Changing a minibinder against CheD, side chain by side chain

The surface this binder came to cover is made mostly of beta strands, with aromatic rings lying among charged and polar side chains. It belongs to a probable chemoreceptor glutamine deamidase, CheD, from Campylobacterales. Every structure and outcome described here was computed, and none was measured.

The target sequence, which may be one domain of the protein: MKQKIIYSEQFYVTADPHEEIVTVLGSCVAVCLWDTKNKICGMNHYLLPLWNGNGLQSLKFGNISTEKMIQAMFTAGASKRHTVAKIFGGALININEEFSVGPRNVQIAKDVLQEYKIPIISQDTGGPSGRKVYFSNEDGSAYIKYSKNS

The starting minibinder, 74 residues long: QDDDDDNVIRLRLPDGRRFRARRIRTEDEDPDFPVYTVRVEDENGEDDDDEEDDFRFVGPNVSFRIKIRRIRRR

The two are predicted to dock like this:
Amino acid sequence: MKQKIIYSEQFYVTADPHEEIVTVLGSCVAVCLWDTKNKICGMNHYLLPLWNGNGLQSLKFGNISTEKMIQAMFTAGASKRHTVAKIFGGALININEEFSVGPRNVQIAKDVLQEYKIPIISQDTGGPSGRKVYFSNEDGSAYIKYSKNS
Amino acid sequence: QDDDDDNVIRLRLPDGRRFRARRIRTEDEDPDFPVYTVRVEDENGEDDDDEEDDFRFVGPNVSFRIKIRRIRRR
């Protein structure tokens, strides 16, 4: 498997059945999209839930990142009818500095996916631990290693 | 090849390690996320919690959690 590592504010879409997309998540969220028929997958990584209309649009916002990745999936040949989603991340960390954004990041993913009528077939979100996610275009499977945090 | 191994799966981790993992059922188990334990024999590896690996596989039709636990031989 070839690994494509993505970082915050990025997404990646591939039709190569030998690629897997990898990212590390704390309170950030990754939405994983898989076209089960055409064998196309995408994964994003965003930090903040909602772009509020002020300033420049940015992939750090969940609604912007997820919508643009969905459009990139369709441009790559994915069909809406066969595309499903998994959601990972949104850990409850950094609470001491501000209210946690993890749950809100998860909710914005759900809202965007519902708007596009893309079913969420699995999620692993919340909790106290960070995650390293490996998302495979071979079969749409995910492998998650939980971090021991501090 | 028999039904004897129905509670055992073979795993390949992304780091290349391979294990045989046994299903453990508990009352608190989430039925959507069964837990499998890997037994690794280690003569002096009883030391710390940092050795515990905690993983999840989310496949097309099955999800499960993998805990790697180091157990002294005996």

A script chose the changes, and each variant was built on and compared with the best design so far, the incumbent. The starting design had no reliable predicted position on the target.

The form of the binder with P to A at position 14, R to T at position 56 and P to A at position 60 was predicted to grip the target less tightly. The prolines sat in loops and the arginine in the binder's fourth strand. Neither design docked convincingly, so no contact could explain the decline.

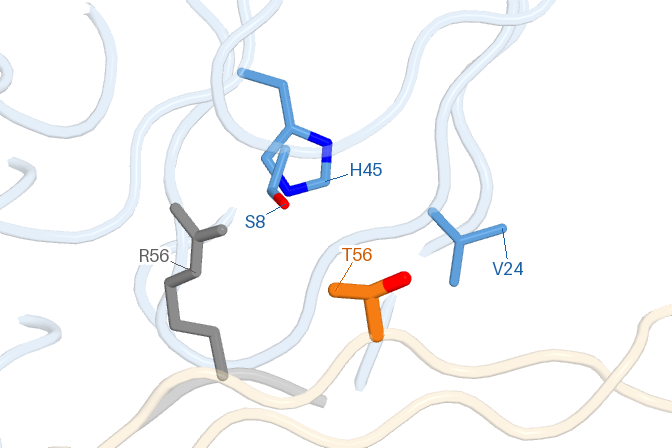
R to T at position 56 near target S8, V24 and H45, with the old binder laid onto the new pose, the old side chain gray, the new one orange and target residues blue. Only one of the repeated predictions is pictured each time, with dashes for its possible hydrogen bonds; the description keeps to bonds found in a majority of the models.

Binding was evaluated for R to N at position 56 alone, which hurt it in the prediction. A long, positive side chain became a short, neutral one, and the binder's placement remained uncertain.

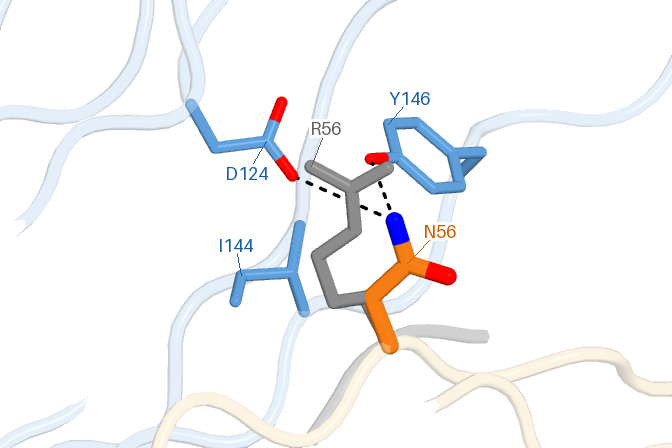
R to N at position 56, with target D124, I144 and Y146.

Together, E to D at position 52, F to D at position 55 and R to I at position 56 weakened predicted binding. They shortened a loop acid and made the fourth strand more negative, but there was still no dependable complex to interpret.

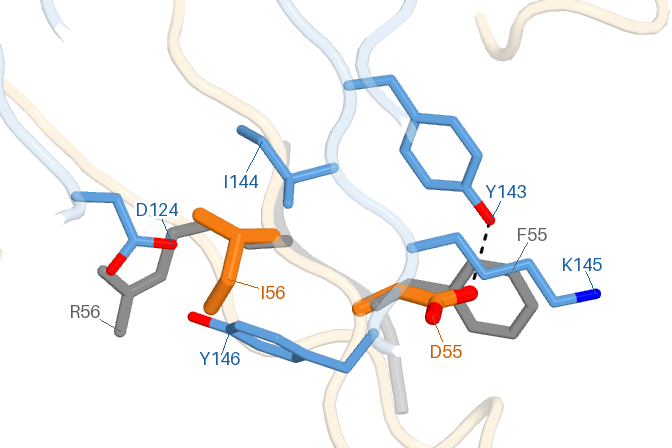
R to I at position 56 and F to D at position 55, with target D124 and Y143 through Y146.

When E to A at position 52, D to L at position 54 and R to Y at position 56 were introduced, the modelled complex was weaker. Replacing charges with more hydrophobic side chains along this stretch did not settle the binder onto a site.

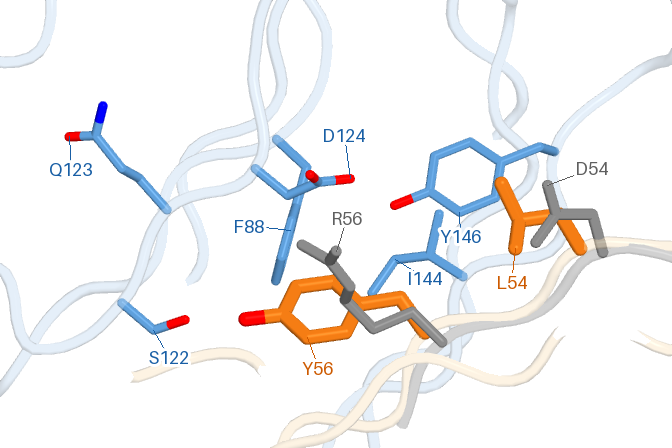
R to Y at position 56 and D to L at position 54, with target F88, S122, Q123, D124, I144 and Y146.

The change of F to Y at position 33 was roughly neutral for predicted binding. It added a hydroxyl to a loop residue and left the docking unresolved. The starting design remained the incumbent.

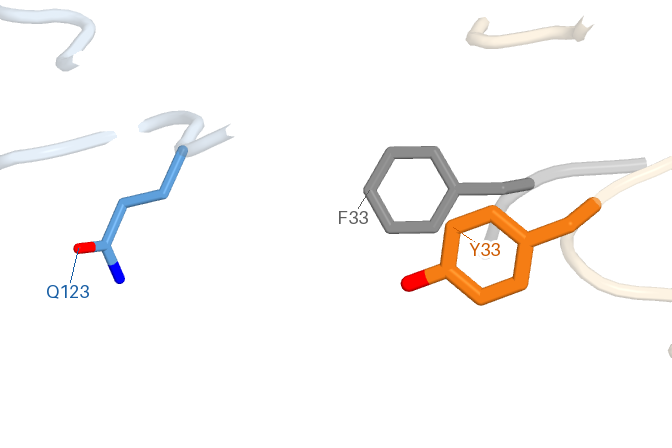
F to Y at position 33, with target Q123.

Once F to W at position 55 was in place, the binder was predicted to bind far more tightly. It now had a credible position, with the tryptophan on its fourth strand resting against target Y134, Y143 and K145. Tryptophan offers a broader face than phenylalanine, and it probably covered enough of the tyrosine rings and the lysine's hydrocarbon stem to anchor the strand. This variant became the incumbent.

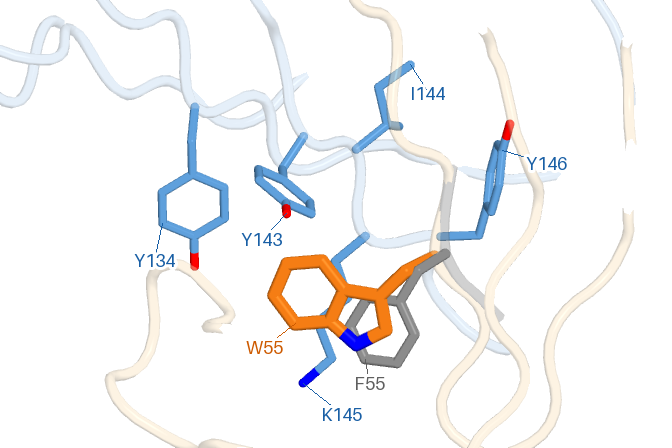
F to W at position 55, with target Y134 and Y143 through Y146.

The form with F to Y at position 57 was predicted to grip about as tightly as the incumbent. On the same face of the strand as binder W55, either ring lay against target S141 and Y143. The hydroxyl found no evident partner, and the phenylalanine stayed.

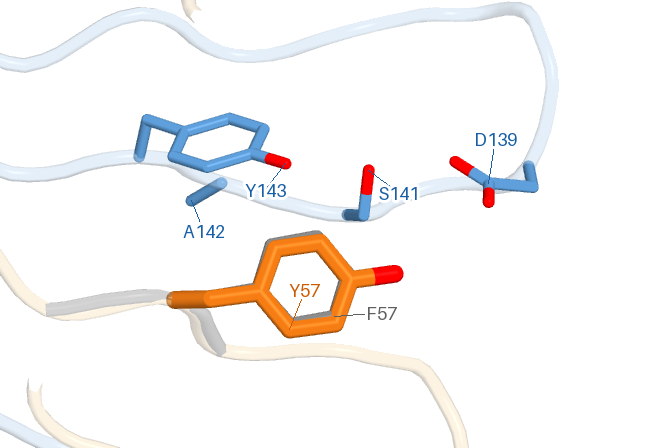
F to Y at position 57, with target D139, S141, A142 and Y143.

Binding was next evaluated for F to A at position 57, which hurt the modelled interaction. Alanine still reached target Y143 but lost S141. Since tyrosine had been tolerated, the position seemed to need the bulk of a ring to cover this patch.

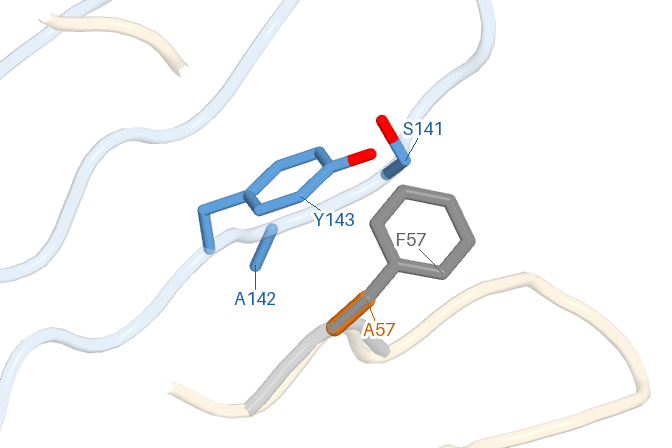
F to A at position 57, with target S141, A142 and Y143.

Combining P to R at position 14, R to N at position 56 and P to Q at position 60 greatly weakened predicted binding. In the incumbent, binder P14 had nestled against target Y134 and Y143, its backbone hydrogen bonded to target Q3. Binder R56 had formed a salt bridge with target D124, paired backbones with I144 and leaned on I144 and Y146, while binder P60 only grazed target D139. The variant had no reliable placement, a loss that could not be assigned to any one change.

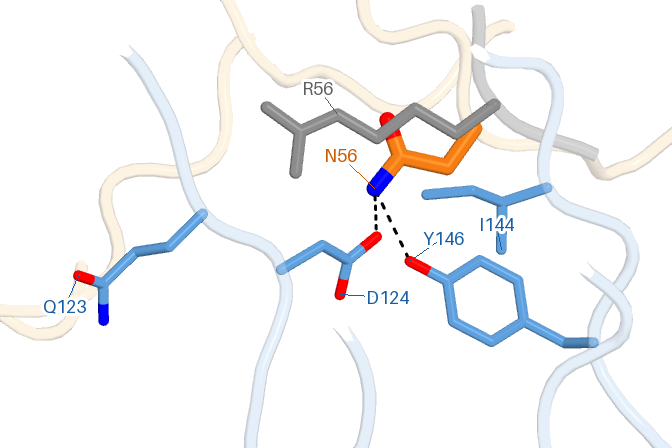
R to N at position 56, with target Q123, D124, I144 and Y146.

When R to E at position 56 was introduced, the predicted complex was little different. The salt bridge gave way to a negative charge close to target D124, which is normally unfavorable. Yet glutamate kept the backbone bond to target I144 and the packing against I144 and Y146, and added a hydrogen bond to Y146. The salt bridge appeared dispensable, though the incumbent kept its arginine.

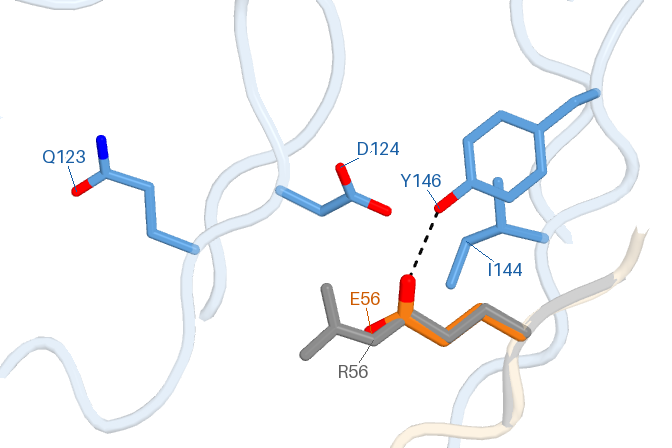
R to E at position 56, with target Q123, D124, I144 and Y146.

The change of P to H at position 14 hurt predicted binding badly. Histidine still met target Y134 but lost Y143 and the backbone bond to Q3. Binder L13 and I66 also came away from target Y143, although binder W55 gained contact with target I144. Proline's compact ring restrains the backbone, and it may have held this loop in a shape that fitted the tyrosines.

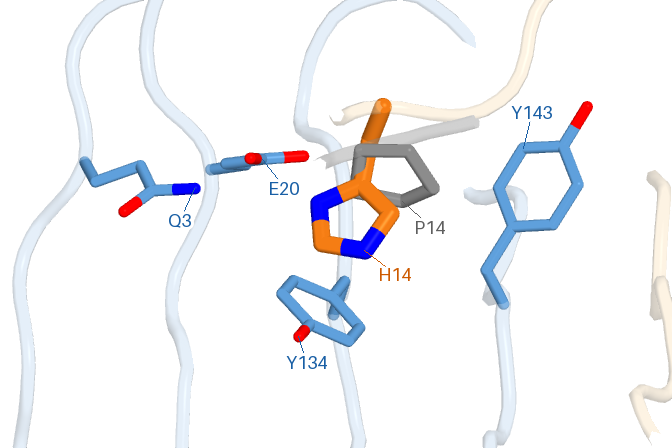
P to H at position 14, with target Q3, E20, Y134 and Y143.

Once I replaced P at position 14, the binder was predicted to bind far more loosely. The proline's contacts with target Q3, Y134 and Y143 gave way to no trustworthy docking at all. Hydrophobicity alone was apparently not enough here.

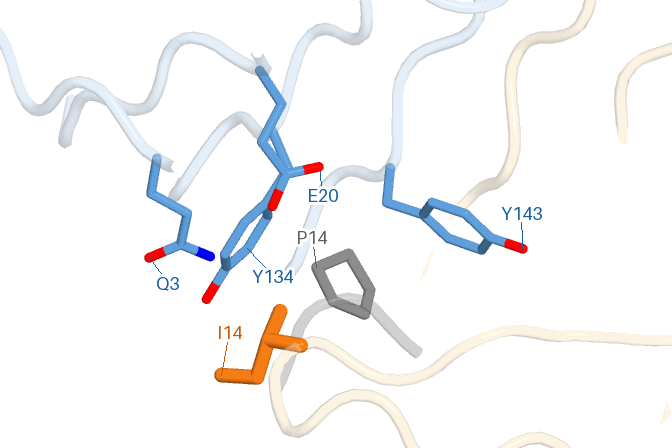
P to I at position 14, with target Q3, E20, Y134 and Y143.

The form with D to E at position 53 was predicted to grip more tightly, and it became the incumbent. Both acids, early in the fourth strand, only brushed target K145, and binder I66 lost its contact with target Y143. Glutamate's longer reach could favor attraction to the lysine, but the contacts did not explain the gain.

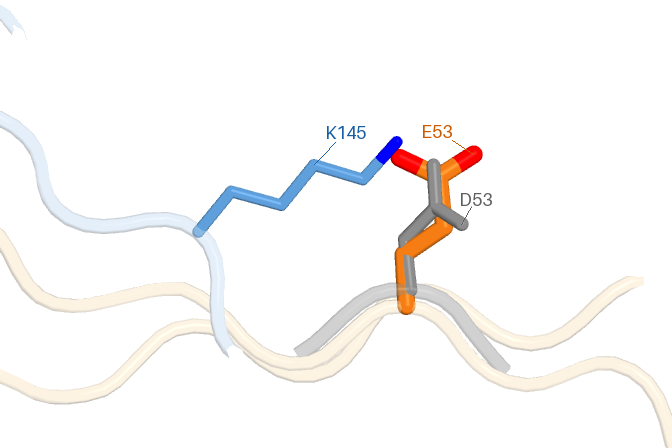
D to E at position 53, with target K145.

Binding was evaluated for D to P at position 30, R to T at position 56 and V to D at position 58, which together neither helped nor hurt much in the prediction. Position 30, in a loop, had no lasting target contact in either form. Threonine gave up arginine's interactions with target Q123 and D124, kept those with I144 and Y146, and gained a hydrogen bond to Y146. Further along the strand, aspartate preserved valine's contacts with target K86 and A142, adding a salt bridge to K86 and a hydrogen bond to S122. Gains and losses may have cancelled, and the incumbent stayed.

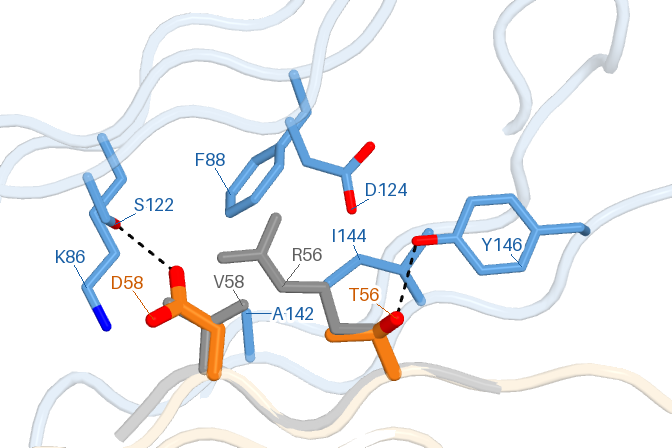
R to T at position 56 and V to D at position 58, with target K86, F88, S122, D124, A142, I144 and Y146.

Changing R to Q at position 56 left predicted binding essentially unchanged. Glutamine exchanged the salt bridge for hydrogen bonds to target D124 and Y146, lost the bond to Q123, and kept the backbone pairing with I144 and the packing on I144 and Y146. Binder I66 returned to target Y143. As with glutamate, the shared contacts seemed to matter more than the charge, and the change was not kept.

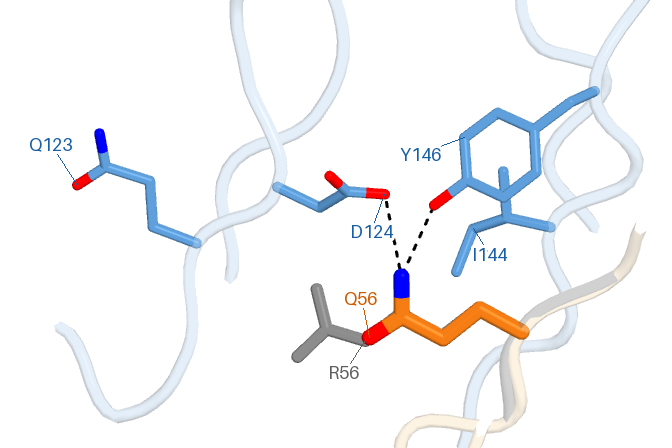
R to Q at position 56, with target Q123, D124, I144 and Y146.

When L to E at position 11 was introduced, the modelled complex was weaker. Either side chain, on the binder's first strand, just skimmed target Y143. However, neighboring binder R12 lost a backbone hydrogen bond to that tyrosine, while binder F19 and I66 moved against it. A charge in place of leucine may have disturbed how this strand sat.

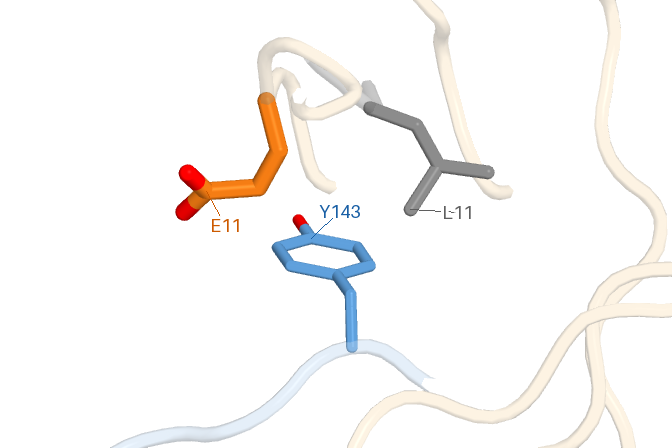
L to E at position 11, with target Y143.

The change of P to S at position 14 hurt predicted binding. Serine retained the backbone bond to target Q3 and the contact with Y134, but lost Y143. New contacts from binder D50 to target K148 and from binder E53 to target K145 did not compensate. Its small size may have spared the loop the disruption seen with histidine and isoleucine, without matching proline's fit.

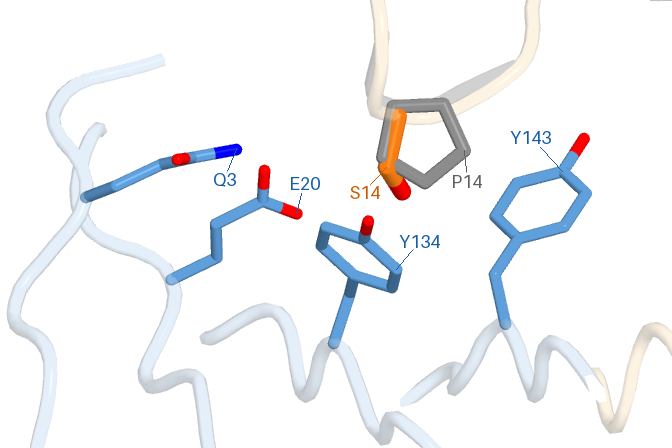
P to S at position 14, with target Q3, E20, Y134 and Y143.

Once P to V at position 34 was in place, the binder was predicted to bind more loosely. Neither residue made steady contact with the target, so the interface offered no explanation. Losing a proline may have loosened the binder's own loop.

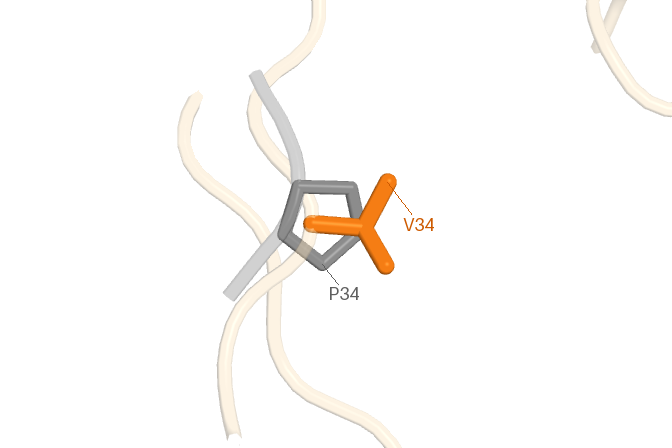
P to V at position 34, with no target residue close enough to be drawn.

The form with D to I at position 54, R to T at position 56 and V to D at position 58 was predicted to grip more tightly, and it became the incumbent. Isoleucine, like the aspartate before it, paired backbones with target Y146 and lay against that residue. Threonine again traded target Q123 and D124 for a hydrogen bond to Y146, and the new aspartate again engaged target K86 and S122. Elsewhere, binder E53, W55 and P60 settled against target K145, I144 and D139, respectively.

Isoleucine favors strands and suits an aromatic neighbor, so it may have tipped the balance. However, the earlier variant sharing the changes at 56 and 58 also carried P at position 30, so isoleucine's contribution was never isolated.

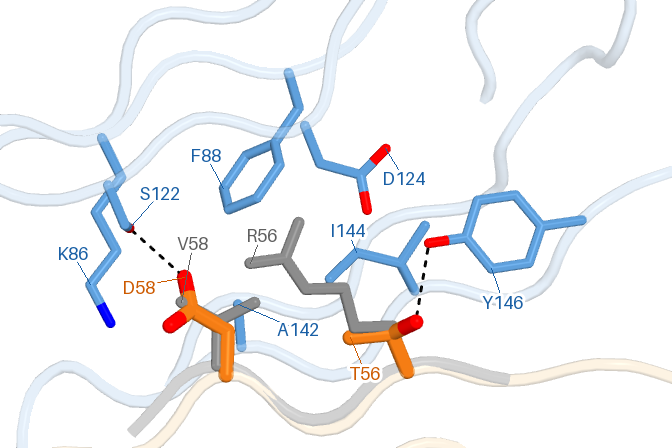
R to T at position 56 and V to D at position 58, with target K86, F88, S122, D124, A142, I144 and Y146.

That variant was the best design overall, with a confidently modelled interface and far stronger predicted binding than the start. It carried E53, I54, W55, T56 and D58, all in the fourth strand.

Its sequence: QDDDDDNVIRLRLPDGRRFRARRIRTEDEDPDFPVYTVRVEDENGEDDDDEEEIWTFDGPNVSFRIKIRRIRRR

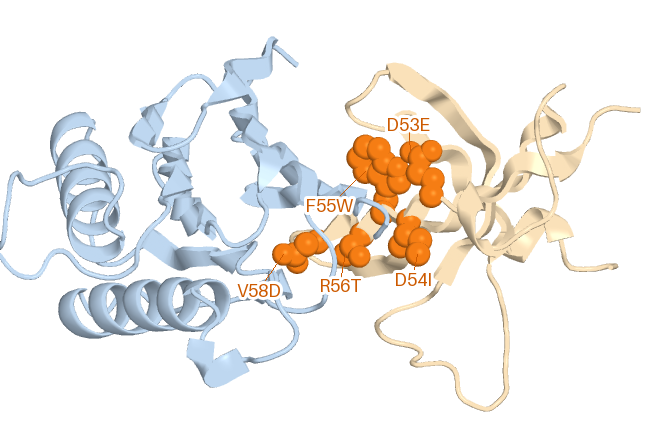
The whole final complex, with the target pale blue, the binder pale orange and side chains that differ from the start as orange spheres.

The predictions favor a binder that lays a strand alongside the target's, with the backbones of binder positions 54, 56 and 58 bonded to target Y146, I144 and A142. On one face, they favor tryptophan at 55 and an aromatic ring at 57, joined by binder L13 and P14, to cover the patch around target Y134 and Y143. On the other, position 56 accepted arginine, glutamate or glutamine once the binder was anchored. The best design had threonine there and isoleucine at 54, both against target Y146, although those were only favored as part of a combination. Acids at 53 and 58 formed its modelled salt bridges with target K145 and K86.

The predictions argue against shrinking position 57 to alanine, putting an acid at 11, or swapping the proline at 34 for valine. Above all, they favor keeping the proline at binder position 14, where every replacement tried weakened predicted binding.